# Reading a nanobody interface on a DUF1433 protein

One lysine stood out on our target, a DUF1433 domain-containing protein from Paenibacillus. It projected from a strand, and the starting nanobody met it with aspartates and a tryptophan. Nearby lay more charged strand residues and a largely hydrophobic loop. All structures and outcomes here were computed, and none was measured by experiment.

The target: MNKDEDAELISKAKTTAVQYLKEKYKLDVEITYAKKMPTYVNSKIDLRGHVIGHEKQEFSISVDYTTQKASGLGINPELEKVLIQNGTYPNTQNHLDK

The starting nanobody: QVQLVESGGGLVQPGGSLRLSCAASGRTEFIFTINWVRQPPGKGLEWVSGISINDGDTWYADSVEGRFTIIRDNDKKMVYLQMTSLKTEDTAVYYCARTNYDDNDFDYEGQGTQVTVSS

Predicted starting complex, target first:
Amino acid sequence: MNKDEDAELISKAKTTAVQYLKEKYKLDVEITYAKKMPTYVNSKIDLRGHVIGHEKQEFSISVDYTTQKASGLGINPELEKVLIQNGTYPNTQNHLDK
Amino acid sequence: QVQLVESGGGLVQPGGSLRLSCAASGRTEFIFTINWVRQPPGKGLEWVSGISINDGDTWYADSVEGRFTIIRDNDKKMVYLQMTSLKTEDTAVYYCARTNYDDNDFDYEGQGTQVTVSS
């Protein structure tokens, strides 16, 4: 897969992730990291970022570029606290099972 | 930082089975995938399998698909490689590794675990 095709896949994955986090978790986010491996390894674009205006509220998420499905949300303690307070994420005692 | 330590290698006959273990410790909340890679004698590193830690999706090299199964246990911070129908060409040092996106490669710090498939 060439660089132009990778860049297009990555751009679409960023849009998918931003929309997913807005719709499901009511978060307005900025993507600061987006990478993929060669297709023989996996079909994921792996993304990291933070909530706009709150750089310490960090997340990671993946988008499958063959299906455009976002999955695998990871969050740090600062963002976890916000999501629990907002009622969009389970209590912290179960988070070791992510 | 995250640390990955491998175990479970050994000597097995062709057609046999073996299960490798990868213990993860440290800061694991932003790991995307954990991978198994291997280095056959006198050869370069070869990617074998990967698993997405947070959603469970799995991938396999063509040479092992149908024979190897990668498994996660996030509660125990473990990843396993269940190997069956082993062949002599599966002989290698096996490593548990993080993805290195900058080099399209894999980062491992363990000494690996030797798997030898021989009559």

Numbering runs sequentially along each chain, with no antibody scheme. Each variant was made from the best design so far, the current lead.

## Beside the target's glycine loop

We begin with I53D+N54D. The binder's Ile53 had no steady partner, while Asn54 hydrogen-bonded to the backbone of target Gly72. Scoring the pair suggested much poorer binding, and the variant could not be placed reliably. Adjacent negative charges may have been costly against this loop, though neither mutation was tested alone.

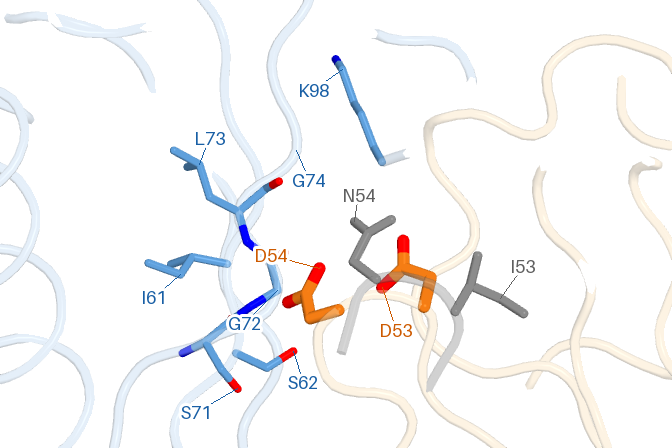
I53D+N54D, overlaid on the earlier pose near target Ser71, Gly72 and Leu73, with old side chains gray, new ones orange and target residues blue. These views use one predicted model apiece and draw its polar contacts as dashes; a bond that most other predictions lack is treated as absent in the text.

## Around target Lys35 and Met37

T99R+Y101K altered the binder's CDR3 loop. Thr99 had rested on target Met37, while Tyr101 lay against target Lys35, Lys36 and Met37 and hydrogen-bonded to Asp46. The change was predicted to hurt binding badly. Arg99 reached the backbone of target Lys35 and Lys36, but Lys101 only grazed Lys35, the pose shifted, and binder Asp102 lost its salt bridge. Positive charges probably sat poorly beside those lysines.

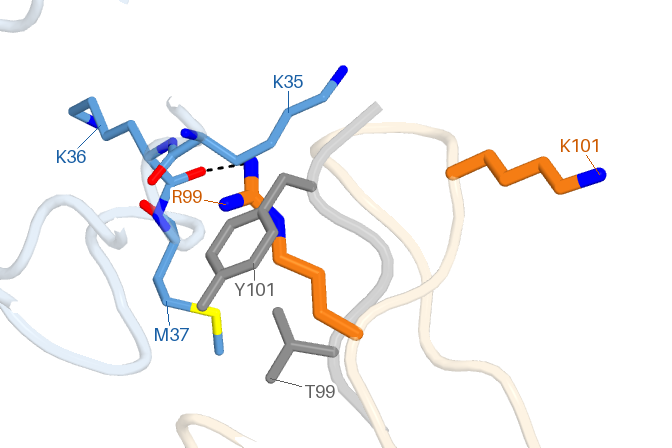
T99R+Y101K beside target Lys35, Lys36 and Met37, with the old binder overlaid on the new pose.

N104D swapped amide for acid in a binder residue that leaned on target Pro38. Predicted binding afterward was stronger, and this became the current lead. Asp104 touched the same proline, so the contacts did not explain the gain, although attraction to the nearby lysines was plausible.

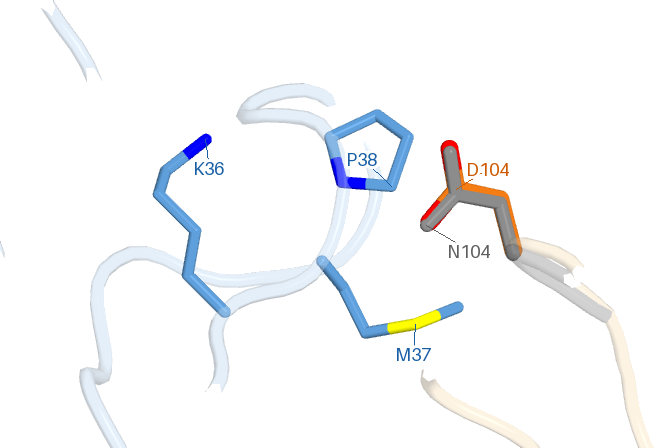
N104D beside target Lys36, Met37 and Pro38.

D104M then replaced that aspartate on target Pro38 with methionine. In the current lead, it seemed highly unfavorable to modelled binding. No dependable pose emerged, leaving us only the inference that a flexible hydrocarbon-rich chain was a poor substitute for a short polar one.

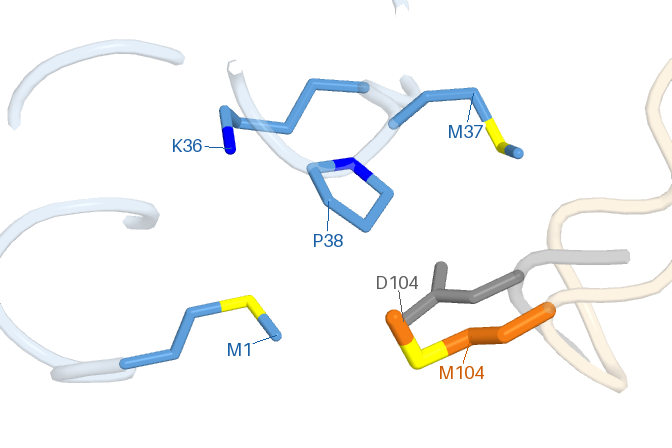
D104M, overlaid on the earlier pose near target Lys36, Met37 and Pro38.

Y101L removed the binder ring that spanned target Lys35 through Met37, along with its hydrogen bond to Asp46. Scoring it suggested far poorer binding. Leu101 merely brushed target Tyr33, Lys35 and Arg48, and binder Asp102 lost its salt bridge to Lys35. Leucine apparently offered these charged surroundings nothing in return for the lost polar contact.

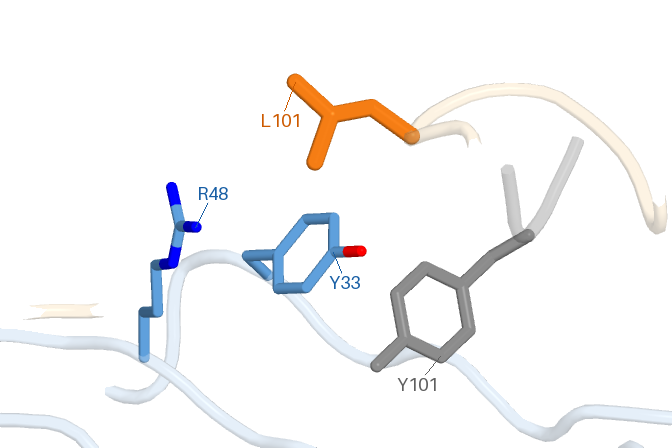
Y101L near target Tyr33 and Arg48, with the old binder overlaid on the new pose.

D104I+D105L replaced neighboring binder acids, the first resting on target Pro38 and the second skimming Met37. This change was expected to hurt binding severely. Ile104 found no steady partner, and Leu105 remained at the fringe of Met37. Losing negative charge was a likely cause, though the two contributions could not be separated.

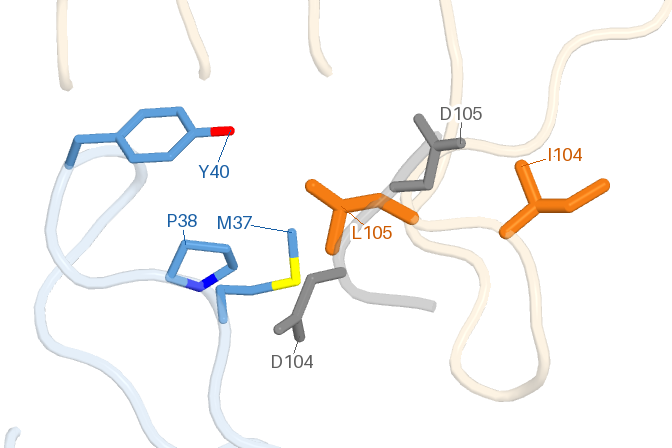
D104I+D105L near target Met37, Pro38 and Tyr40, with the old binder overlaid on the new pose.

Y101E exchanged the binder's tyrosine, still touching target Lys35 through Met37 and Asp46, for glutamate. Computed binding was stronger, and Y101E joined N104D in the current lead. The pose shifted, with Glu101 lying against target Tyr33 and forming a salt bridge to Arg48. Binder Asp104 took over the Lys35 salt bridge from Asp102, and the backbone of binder Asp103 hydrogen-bonded to that lysine. Unlike leucine, glutamate seemed to repay the loss of the ring with a new charge pairing.

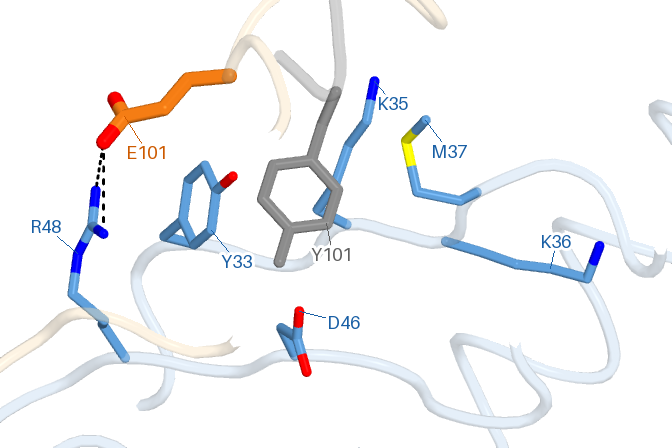
Y101E among target Tyr33, Lys35, Asp46 and Arg48.

## The strand face and its edge

I31T+F32W took us to CDR1. The binder's Ile31 had scarcely reached target Leu96, while Phe32 covered target Asp46, Leu47, Arg48 and Ser60. Scoring the variant suggested poorer binding. Trp32 kept those partners, added Tyr33 and hydrogen-bonded to the target backbone at Leu47 and Ile61, but binder Phe30 lost target Asn76. The larger ring may have displaced its neighbor, although the contacts gave no clear explanation.

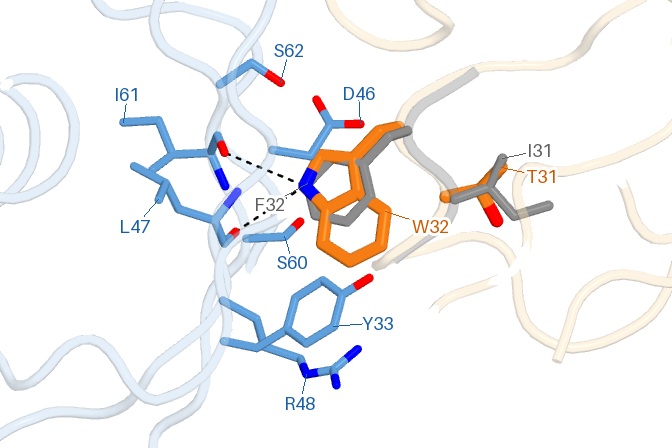
I31T+F32W near target Tyr33, Leu47, Arg48 and Ile61.

D104W put a bulky ring where the binder's aspartate paired with target Lys35 and touched Pro38. The change was predicted to hurt binding greatly. Trp104 gave up both contacts and settled against target Lys36. Together with the methionine and isoleucine variants, this pointed to a preference for a small polar residue, ideally an acid.

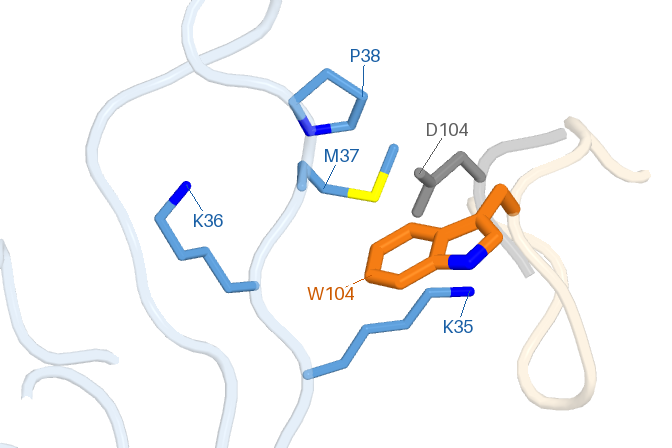
D104W beside target Lys35, Lys36 and Pro38.

D102T removed another binder acid, one that by now only grazed target Lys35. Modelled binding afterward was about the same, and the current lead kept Asp102. Thr102 was equally peripheral, suggesting that this charge mattered little once Asp104 held the lysine.

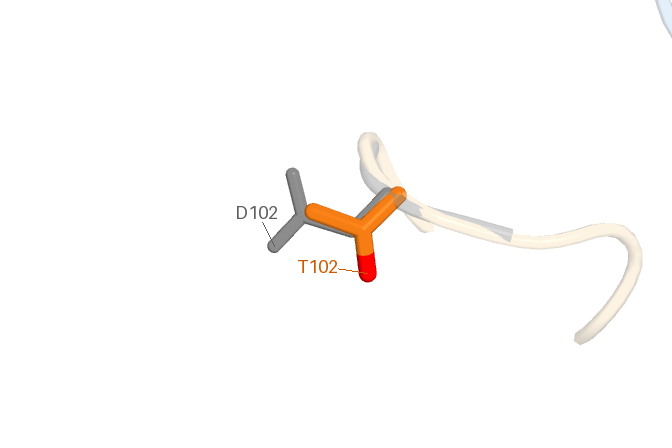
D102T, with no target residue close enough to be drawn.

## From the target's tail to Val41

In T28S+I53N, the binder's Thr28 had been hydrogen-bonded to target Asp97, and Ile53, in the current lead, rested on target Leu96. The combination seemed strongly unfavorable to predicted binding. It yielded no trustworthy pose. Both variants with a polar residue at 53 had now fared badly, hinting at a need for hydrophobic character, but each carried a second mutation.

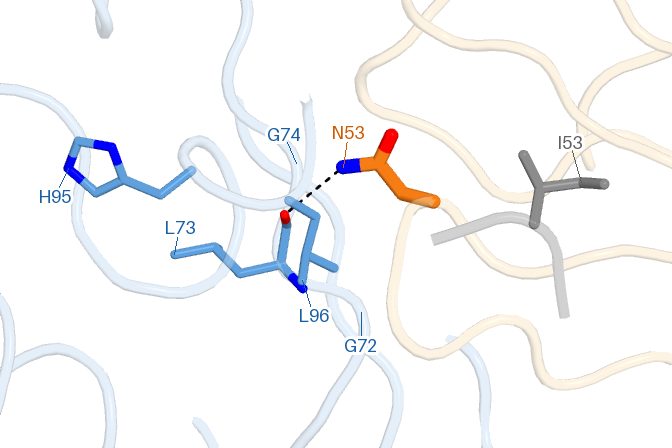
I53N near target Gly72, Leu73, His95 and Leu96.

W59T shrank the binder tryptophan that lay across target Val41, Asn42 and Lys44. Scoring it suggested much poorer binding. Thr59 hydrogen-bonded to the Val41 backbone but no longer reached Lys44, and binder Phe106 came away from target Met37 and Val41. A hydrogen bond apparently could not replace a broad aromatic surface.

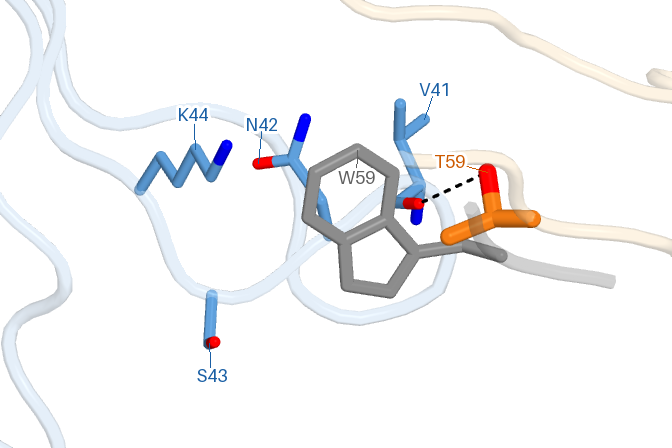
W59T beside target Val41, Asn42 and Lys44.

## The flanks at target Gly72 and Met37

N54F replaced the binder amide that bonded to the backbone of target Gly72. The change was computed to hurt binding. Phe54 touched target Ser71, Gly72 and His95, but the hydrogen bond was gone, and binder Phe30 lost target Asn76. The exposed glycine backbone probably preferred a polar partner.

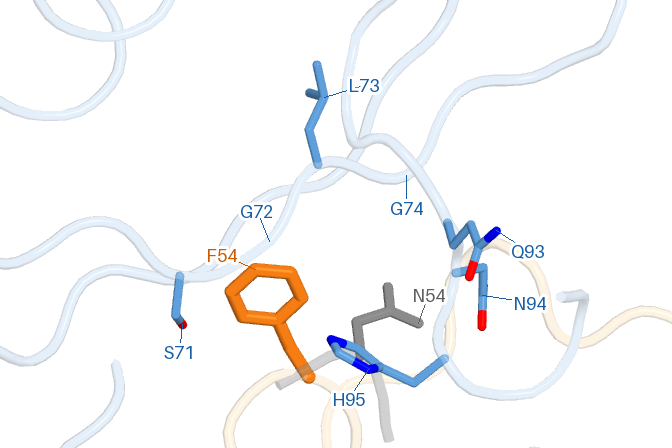
N54F near target Ser71, Gly72 and His95.

E101A+F106M changed the binder glutamate that engaged target Tyr33 and Arg48, together with the phenylalanine on target Met37 and Val41. Predicted binding afterward was far weaker. With no reliable placement, there were no new contacts to read. Losing the salt bridge, the ring or both could have been responsible.

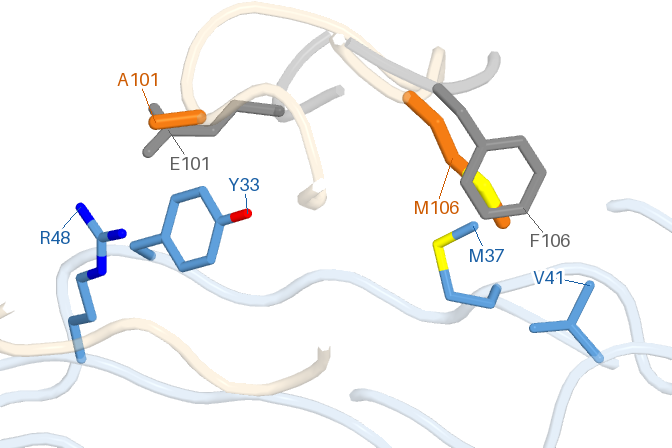
E101A+F106M near target Tyr33, Met37, Val41 and Arg48.

## Around target Lys44

S52Y+W59F enlarged binder Ser52, which had no steady contact, and trimmed the tryptophan on target Val41, Asn42 and Lys44. The pair seemed favorable to modelled binding, and both mutations entered the current lead. Tyr52 hydrogen-bonded to target Asn42 and Asp46 and lay along Lys44, while Phe59 retained Asn42 and Lys44. Tyrosine may have filled unused space, with the smaller ring at 59 making room, but neither mutation could be credited alone.

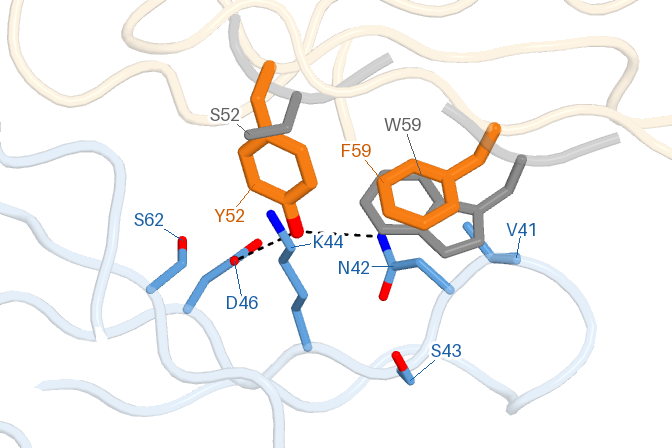
S52Y+W59F among target Val41, Asn42, Lys44 and Asp46.

Y52L+D55Q replaced that tyrosine, bonded to target Asn42 and Asp46, and binder Asp55, which paired with target Lys44 and hydrogen-bonded to Ser71. Scoring suggested far poorer binding, and the variant's placement was uncertain. Leucine lacked the hydroxyl and glutamine the charge, so the polar network around Lys44 may have come apart.

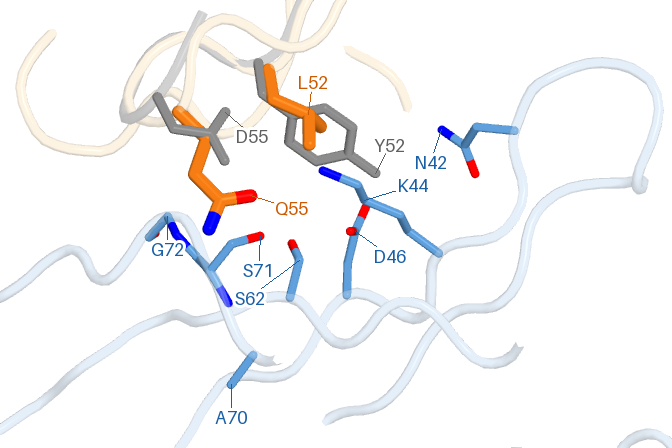
Y52L+D55Q, overlaid on the earlier pose near target Asn42, Lys44, Asp46 and Ser71.

F59K put lysine in place of the binder ring resting on target Asn42 and Lys44. The change was predicted to hurt binding. Lys59 turned instead to target Tyr40 and hydrogen-bonded to the backbone of Thr39, perhaps repelled by Lys44. As with threonine, a backbone bond seemed a poor trade for aromatic packing.

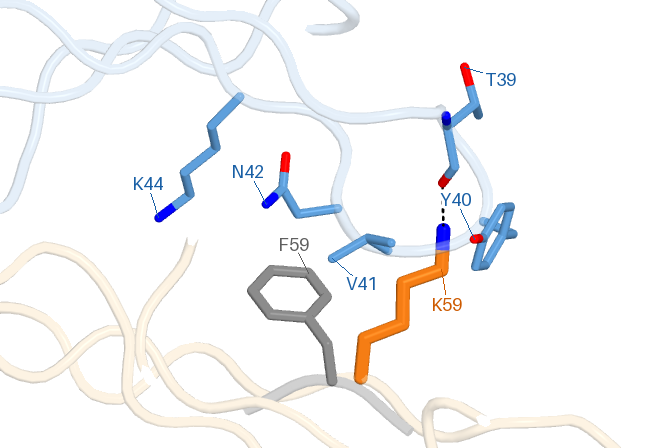
F59K near target Thr39, Tyr40, Asn42 and Lys44.

## The whole interface

The best design overall carried S52Y+W59F+Y101E+N104D, and its predicted binding was far better than that of the start, with a confidently modelled interface.

Its sequence: QVQLVESGGGLVQPGGSLRLSCAASGRTEFIFTINWVRQPPGKGLEWVSGIYINDGDTFYADSVEGRFTIIRDNDKKMVYLQMTSLKTEDTAVYYCARTNEDDDDFDYEGQGTQVTVSS

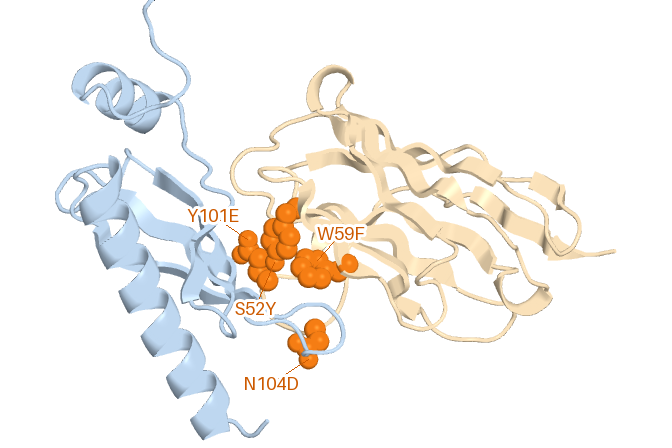
The final complex, with the target pale blue, the binder pale orange and the side chains of S52Y+W59F+Y101E+N104D as orange spheres.

So what did this target want? The predictions favored binder acids that reached its basic residues: Glu101 for Arg48, Asp104 for Lys35, and Asp55 and Asp57 for Lys44. Placement seemed to count, since the peripheral Asp102 could be replaced with little effect.

They also favored a ring at binder position 59 against target Asn42 and Lys44, a hydrogen-bonding tyrosine at 52 alongside it, and asparagine at 54 for the target's Gly72 backbone. The binder's Phe30 and Phe32 covered the strands, while its Trp47, Thr99 and Phe106 met the hydrophobic loop, although none of these was tested alone.

The things to avoid, by these predictions, were hydrophobic residues at binder position 104, leucine at 101, phenylalanine at 54 and loss of the ring at 59. Paired mutations also cautioned against positive charges facing target Lys35 and polar replacements for binder Ile53.